# Side-chain edits in a minibinder against pyridoxal phosphate homeostasis protein

The target was the pyridoxal phosphate homeostasis protein of Cyanobacteriota, and the sequence used may represent a single domain.

Target sequence: MFSPSVYSEIIATLPPSVRLVAVTKTKAIADIEAAYGAGIRDFAESRIQEALPKIEALANYQDINWHFIGRLQSNKARKVVENFTYIHSVDNLAIAVKLDRIAEELNKFPQGLLQIKLLPDENKSGWTREELKLDLPQLELLKNLKICGLMTILPLGLSPGDRQLTFGELKNLATAINQQSSLSLTELSMGMSGDYPEAIAAGATMIRLGTILFGDRL

The site lay mainly on target helices carrying the nonpolar residues L93, A94, V97, L134, L141 and L142. Beside these were the basic K98 and R101, the acidic E131 and D135, and the polar Q138. Target S74 and the loops containing N92 and G126 added further polar groups.

Starting binder sequence: MSAEELLREIIERLREIAEETEEVYDFVLRVSGDPEKAMRVALIFARRELREFLAWVERELKELQ

Here is the predicted structure of the unmutated complex.
Amino acid sequence: MFSPSVYSEIIATLPPSVRLVAVTKTKAIADIEAAYGAGIRDFAESRIQEALPKIEALANYQDINWHFIGRLQSNKARKVVENFTYIHSVDNLAIAVKLDRIAEELNKFPQGLLQIKLLPDENKSGWTREELKLDLPQLELLKNLKICGLMTILPLGLSPGDRQLTFGELKNLATAINQQSSLSLTELSMGMSGDYPEAIAAGATMIRLGTILFGDRL
Amino acid sequence: MSAEELLREIIERLREIAEETEEVYDFVLRVSGDPEKAMRVALIFARRELREFLAWVERELKELQ
């Protein structure tokens, strides 16, 4: 259930450069409406089949920005482009190319974030820095998928200091890409319930909060 | 995961790599007009995906031990 008091505490300390993205996977439409009533406009979903009924039910709230943060499957890409403004989980060249083609067909311009794996983590997707270097020339050629930033998820078990240093590496990577390519990356999607203070300190522009705002699923 | 579910997952992942590699090739060919560049980019993409697929296979083999 959405916690207005937790939200108020977080937003009071949030720099104006940072957007809170409310993660709504497994949450009821009523919880999303409560969060909207508190002022949240950015909501994230991980599974297209779960998201579609929510987006349809909430269509009257025309200022909601829908963020897709789940694994992108090729057969779901069209539904993601049709329904989401931000796609945080662009994690390989083929899916980026497919999203771009679909967006062109639909005359849409979704905002894409490249998912980066900064440390070894067999449980997380994303480009390594070296893999991204090889694909960057192709990513610069996309026309409809607007590559606006980078996203990362840290592995478990890092100290707060290591979290902040690793998040800082994502910011450094974005700066380097902006200096060496035609891309203009302005978004850093990093930080979740367990590490968002370190992410903010490292320059996050979007944090993704679920459990801290809504509690555990029952 | 059942044996049948695991087999279907293996087949699906390999089919995706093939389809994705073709899509990458077609994109690069379209924007560059250069079949050699298109093939080079497609091979780099396929190599990455096959490495990830192999890593996944190795984890599944460990779980069967």
């Amino acid at each position: 259930m959405f916690s207005p008091s937790v939200y108020s505490e977080i937003i009071a300390t949030l720099p104006p450069s940072v957007r809170l993205v409310a993660v709504t996977k497994t949450k009821a439409i009523a919880d999303i409406e409560a969060a909207y009533g508190a002022g949240i406009r950015d909501f994230a979903e991980s599974r297209i089949q779960e998201a579609l009924p929510k987006i349809e039910a909430l269509a009257n709230y025309q200022d909601i920005n829908w963020h897709f943060i789940g694994r992108l499957q090729s057969n779901k890409a069209r539904k993601v482009v049709e329904n989401f403004t931000y796609i945080h989980s662009v994690d390989n060249l083929a899916i980026a190319v497919k999203l771009d083609r679909i967006a062109e067909e639909l005359n849409k311009f979704p905002q894409g974030l490249l998912q980066i794996k900064l440390l070894p983590d067999e449980n997380k997707s994303g480009w390594t820095r070296e893999e991204l270097k090889l694909d960057l020339p192709q990513l610069e050629l996309l026309k409809n998928l607007k590559i606006c930033g980078l996203m990362t998820i840290l592995p478990l078990g890092l100290s707060p200091g290591d979290r902040q240093l690793t998040f800082g590496e994502l910011k450094n990577l974005a700066t380097a890409i902006n200096q060496q390519s035609s891309l203009s990356l302005t978004e850093l999607s990093m930080g979740m319930s367990g590490d968002y203070p370190e992410a903010i300190a490292a320059g996050a522009t979007m944090i993704r909060l679920g459990t801290i705002l809504f509690g555990d699923r029952l | 995961m059942s044996a049948e579910e695991l087999l279907r997952e293996i087949i699906e992942r390999l089919r995706e790599i093939a389809e994705e590699t073709e899509e990458v090739y077609d994109f690069v060919l379209r924007v560059s007009g250069d079949p050699e560049k298109a093939m080079r980019v497609a091979l780099i993409f396929a190599r990455r995906e096959l490495r990830e697929f192999l890593a996944w296979v190795e984890r599944e083999l460990k779980e069967l031990q």

The 65-residue binder met this surface with two helices. The structures were computer models, and every binding outcome was predicted from them rather than measured. Each variant was made from, and compared with, the best design so far.

## 1. V41T

Binder V41, in helix 2, rested against target Q138. Replacing it with threonine weakened the modelled interaction, and the edit was dropped. T41 still touched Q138, while binder R48 lost its hydrogen bonds to the target backbone and binder R59 lost its salt bridge to target E122. Threonine swaps a methyl group for a hydroxyl, which may suit this partly nonpolar surface poorly.

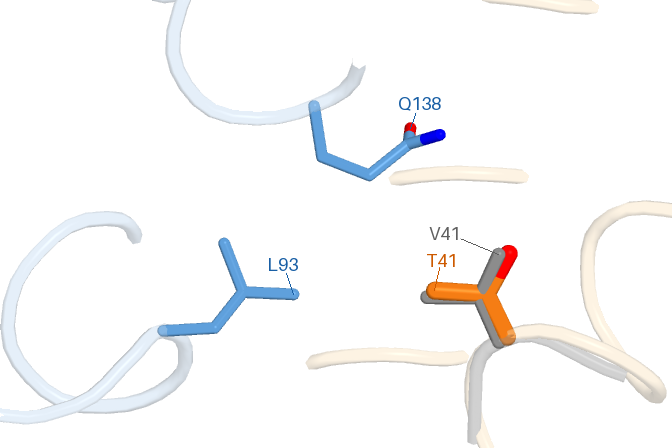
V41T is shown near target L93 and Q138, with the old side chain in gray, the new one in orange and target residues in blue. Each close-up shows one of several predicted models, with close polar atoms joined by dashes; the description keeps to bonds found in a majority of the models.

## 2. E20Q

In helix 1, binder E20 lay against target A94. The calculation favored glutamine here, and E20Q was carried forward. Q20 kept the A94 contact, and binder E16 gained a hydrogen bond to target S74. A neutral amide probably costs less to shield from water than a carboxylate when it lies against alanine.

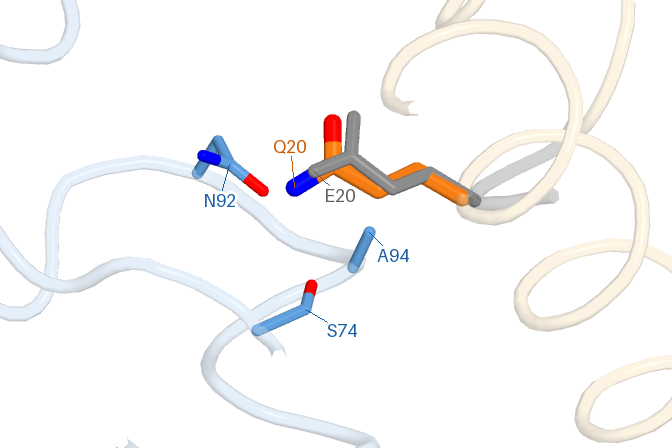
E20Q is shown with target S74, N92 and A94.

## 3. V24L

Binder V24, which packed against target L93 and A94 from helix 1, was enlarged to leucine. Computed binding went down, so valine stayed. L24 retained L93 but lost A94, suggesting that the compact valine fitted this spot better than a longer side chain of similar chemistry.

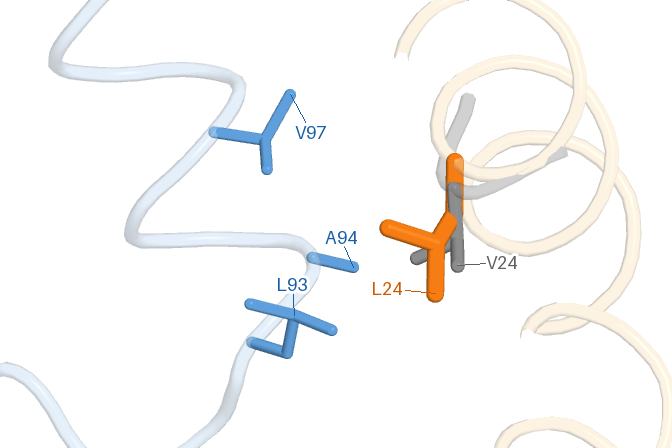
V24L is shown with target L93, A94 and V97.

## 4. E16N

Binder E16, the helix 1 residue hydrogen-bonded to target S74, became asparagine. The modelled interaction was essentially unchanged, and the edit was not kept. N16 had no stable target contact, while binder R59 gained a hydrogen bond to the backbone of target E122. The S74 bond may have been worth little, or its loss may have been offset.

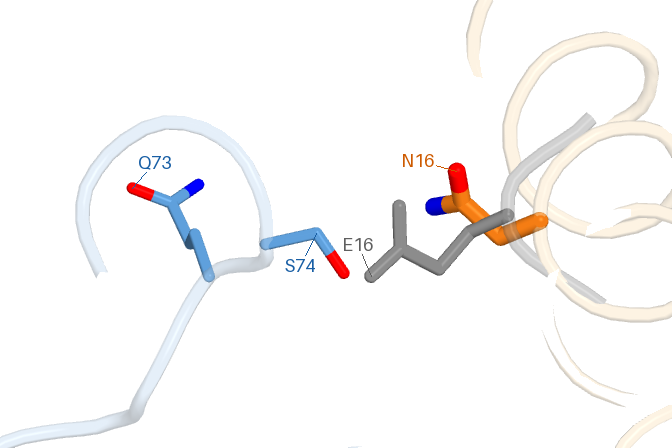
E16N is shown with target Q73 and S74.

## 5. R13M, E16M and F27Y

All three edits fell in helix 1. Binder R13 had been near the like charge of target R71, E16 had bonded to target S74, and F27 had contacted target V97 and L142. The variant underperformed in silico and was discarded.

M13 made no lasting contact, and M16 only grazed S74. Y27 kept the ring's earlier partners and added packing and a backbone hydrogen bond at target Q138. Binder R48 also reached target W127, and binder E52 paired with target K117. These gains did not explain the decline, which could not be assigned to any one edit.

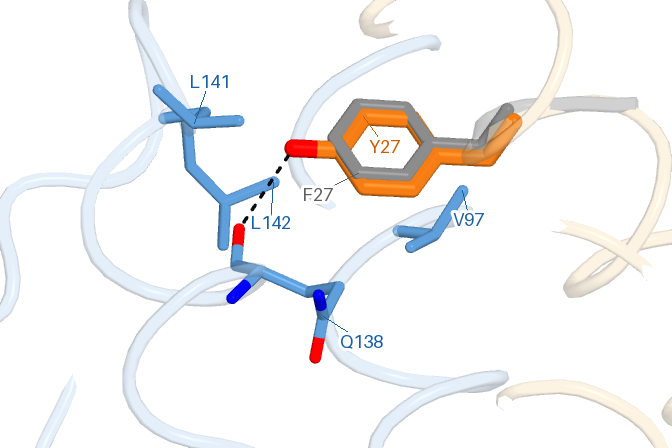
F27Y is shown with target V97, Q138, L141 and L142.

## 6. R48Q

From helix 2, binder R48 packed against target E131, formed a salt bridge with it, and hydrogen-bonded to the backbone of target D91 and G126. With glutamine in its place, the modelled interface deteriorated sharply, and arginine was retained. Q48 preserved only the packing on E131, although binder F27 gained a contact with target L141. The shorter, neutral side chain likely lacked the charge and reach suited to this acidic region.

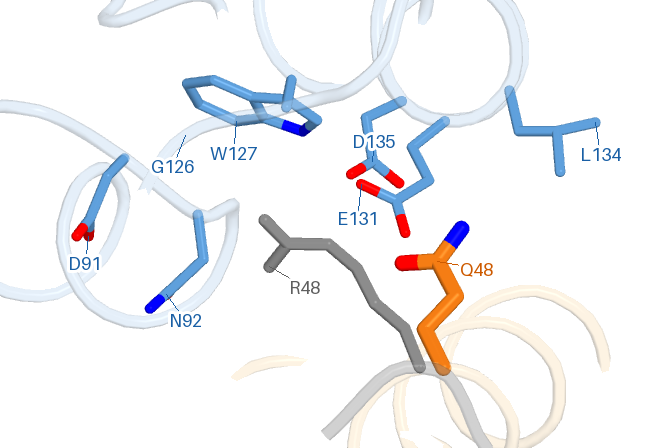
R48Q is shown with target residues including D91, G126, E131 and D135.

## 7. V41L

Binder V41, beside target Q138, was next changed to leucine. Computed binding held about level, and the best design so far remained the E20Q variant. L41 contacted target L134 instead of Q138. Binder E16, E23 and F27 gained packing, but E23 lost its salt bridge to target K98, so the gains and losses may have cancelled.

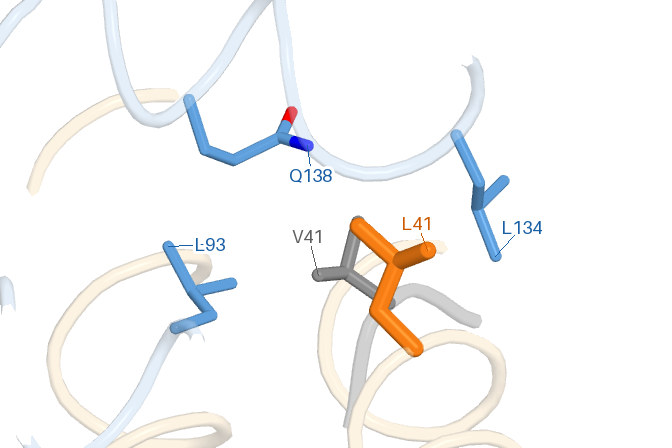
V41L is shown with target L93, L134 and Q138.

## 8. V41W

Tryptophan replaced the same binder valine, whose partner had been target Q138. The modelled interaction grew stronger, and V41W joined E20Q in the best design so far.

W41 spanned target L93, D135 and Q138. Binder Q20 gained a hydrogen bond to target N92, and binder E19 took over the salt bridge to target K98 from E23. The broad indole ring probably covered surface that valine, threonine and leucine could not. Binder R48 lost its bonds to the backbone of target D91 and G126, which suggested that they were dispensable.

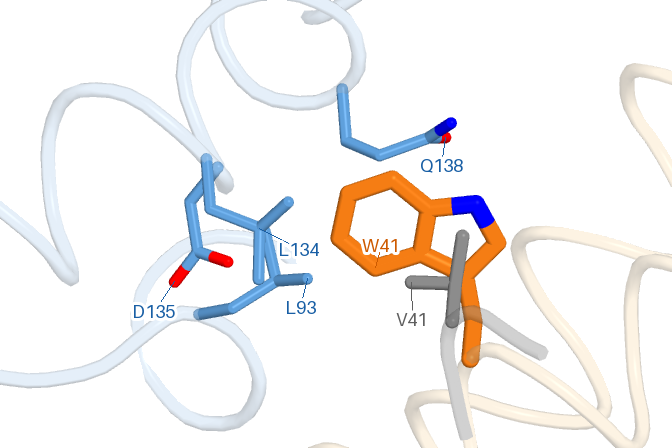
V41W is shown with target L93, L134, D135 and Q138.

## 9. E23V, V24M and F45L

Binder E23, in helix 1, had lain against target V97 and K98 and formed a salt bridge with target R101. Binder V24 had touched target L93 and A94, and binder F45, in helix 2, had covered target N92 and A94. The calculation strongly disfavored the three edits together, and none was kept.

V23 touched only V97, L45 touched only A94, and M24 kept the valine's partners. Binder Q20 also lost its bond to N92. Removing a charge pair and an aromatic ring could both have contributed, as could extra bulk at position 24, but the effects were not separated.

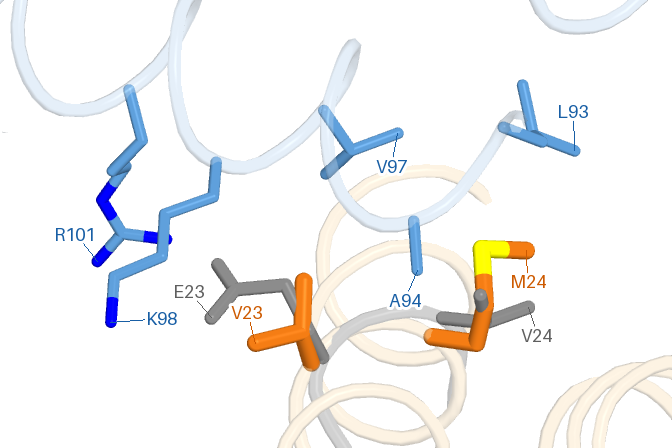
E23V and V24M are shown with target L93, A94, V97, K98 and R101.

## 10. E23D, D34N and E52R

Before these edits, binder E23 contacted target V97, K98 and R101, while the binder loop residue D34 had no stable partner. Binder E52, in helix 2, formed a salt bridge with target K117 but sat near the like charge of target E131. The variant outperformed the best design so far in silico, and all three edits were carried forward.

D23 exchanged the earlier contacts for a salt bridge to K98, and N34 remained without a partner. R52 formed a salt bridge with E131 and a hydrogen bond to the backbone of target G126. Binder E12 also gained a hydrogen bond to target Q73. Turning repulsion into attraction at E131 was a plausible contribution, although no variant tested it alone.

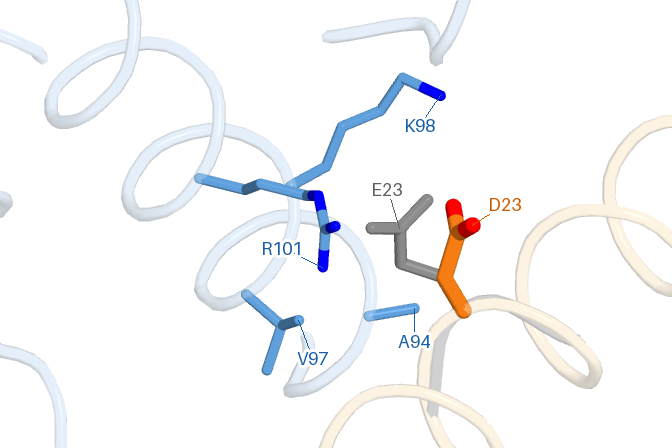
E23D is shown with target A94, V97, K98 and R101.

## 11. E63K

Binder E63, near the end of helix 2, had no persistent contact with the target. Reversing its charge left computed binding about the same, and the edit was not adopted. K63 likewise found no partner and was probably too distant for its charge to matter.

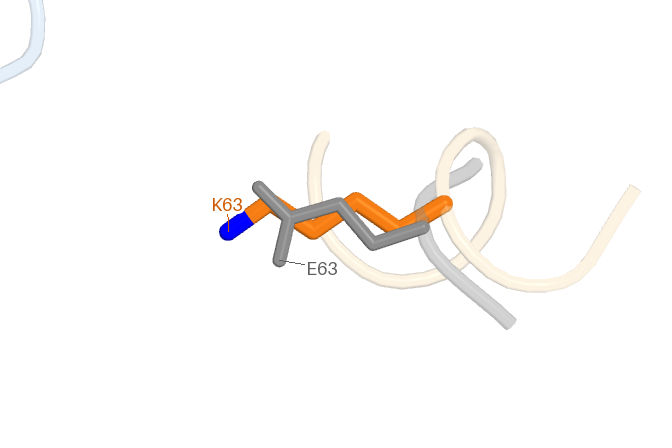
E63K is shown with no target residue close enough to be drawn.

## 12. T21V

Binder T21, a helix 1 residue without a stable target contact, became valine. The calculation showed no clear preference, so threonine stayed. V21 did not engage the target either, consistent with a similarly sized replacement outside the interface.

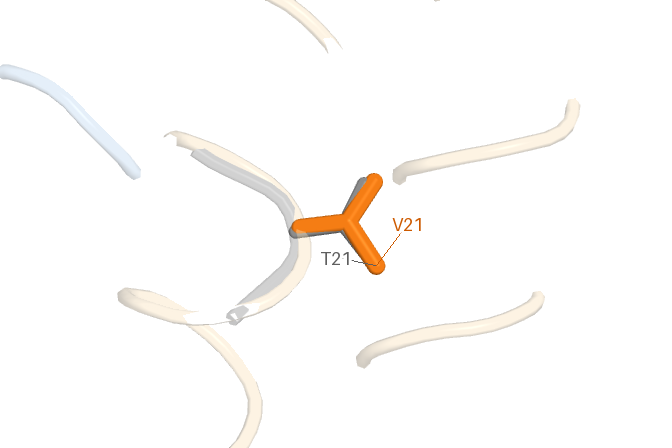
T21V is shown on the binder, with no target residue within drawing range.

## 13. E16D, F45H and E49Q

Binder E16 had packed against target S74 and hydrogen-bonded to its side chain and backbone. In helix 2, binder F45 had rested on target N92 and A94, while binder E49 had only brushed N92. The modelled interface deteriorated with these edits, and they were dropped.

D16 retained only the backbone bond, whereas H45 and Q49 kept their predecessors' contacts. Binder I44 gained target L134, and binder V24 lost target L93. The more polar histidine may have been a poorer cover for A94, but its effect could not be distinguished from those of the other edits.

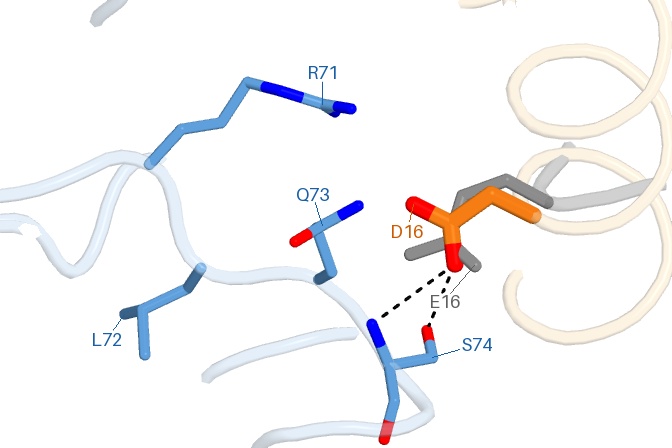
E16D is shown with target R71, L72, Q73 and S74.

## 14. R48Y

Binder R48, which by now lay against target E131 and formed a salt bridge with target D135, became tyrosine. Computed binding fell steeply, and the edit was rejected. The model gave no reliable placement, so new contacts could not be described. Together with R48Q, this suggested that the acidic patch called for a long, positively charged side chain.

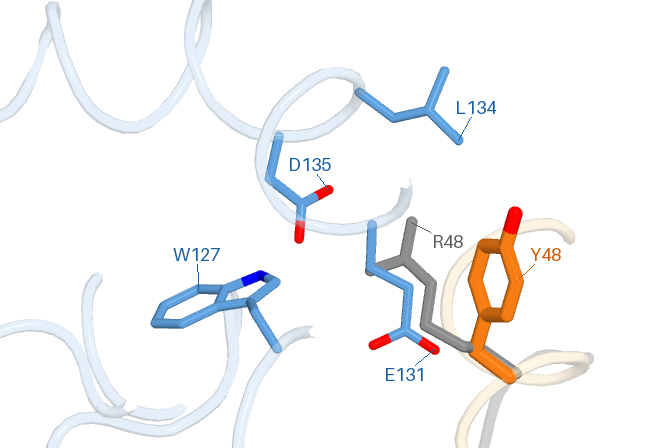
R48Y is shown with target W127, E131, L134 and D135.

## 15. E16V

Valine replaced binder E16, which had packed against and hydrogen-bonded to target S74. The variant performed about equally in silico and was not kept. V16 made no stable contact. Binder E19 traded its salt bridge with target K98 for a hydrogen bond to S74, and binder E12 lost its bond to target Q73. As with E16N, the contacts at position 16 appeared to be replaceable.

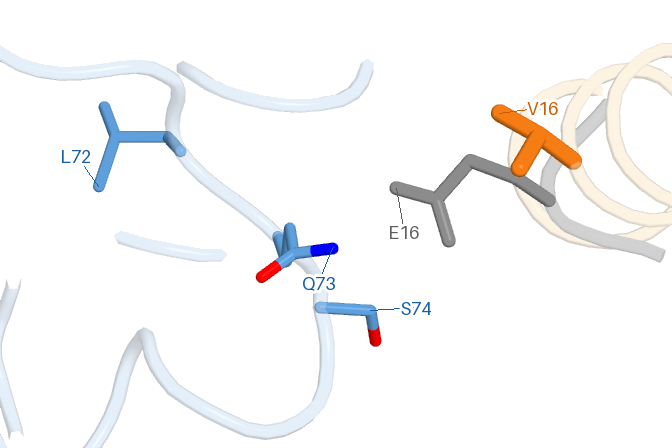
E16V is shown with target L72, Q73 and S74.

## 16. E49H

Binder E49, in marginal contact with target N92, was changed to histidine. The modelled interaction was neither clearly stronger nor weaker, and glutamate was retained. H49 packed against N92, but binder E12 lost its bond to target Q73 and binder V31 lost contact with target L141. The local gain may have been balanced by these losses.

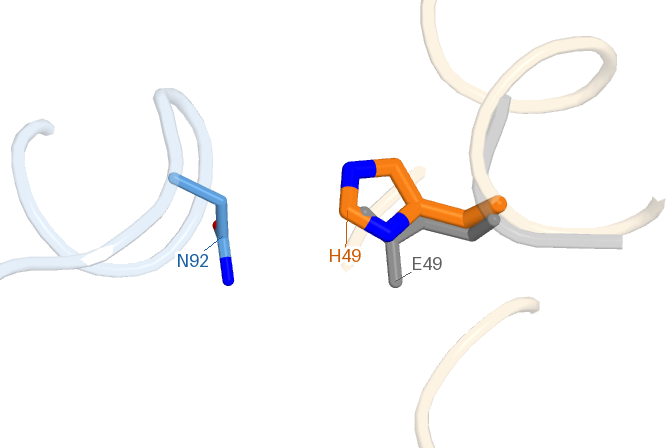
E49H is shown with target N92.

## Final design and target preferences

The best design overall was variant 10, carrying E20Q, E23D, D34N, V41W and E52R. It far outperformed the starting design in silico, and its interface was predicted with confidence.

Final binder sequence: MSAEELLREIIERLREIAEQTEDVYDFVLRVSGNPEKAMRWALIFARRELRRFLAWVERELKELQ

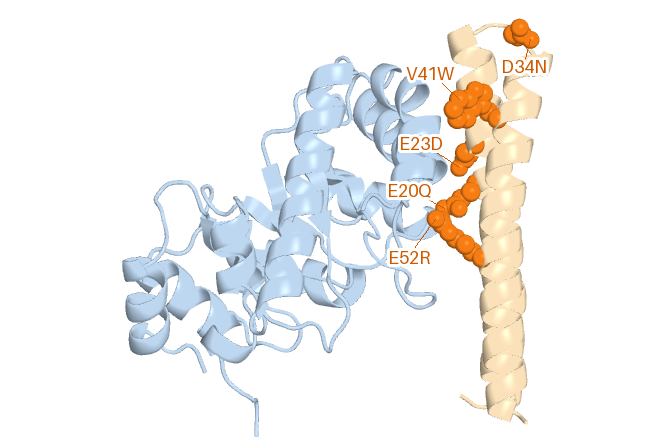
The final complex is shown with the target in pale blue, the binder in pale orange and the side chains that differ from the start as orange spheres.

The predictions favored a largely nonpolar center over target L93, A94, V97 and L142, supplied by binder V24, F27, W41 and F45. Single edits supported a large aromatic ring at position 41, a compact valine at 24 and a neutral amide at the neighboring position 20. The case for phenylalanine at 27 and 45 was less direct, because each was replaced only alongside other edits.

Around this center, the predictions favored complementary charges. Arginine at binder position 48, facing target E131 and D135, was the clearest preference. Binder R52 also paired with E131, and binder E19 and D23 paired with target K98, although their individual contributions were not isolated.

The calculations argued against glutamine or tyrosine at binder position 48, a small polar residue at 41 and the longer leucine at 24. The single edits tried at positions 16, 21, 49 and 63 made little predicted difference, and additional contacts alone did not ensure stronger computed binding.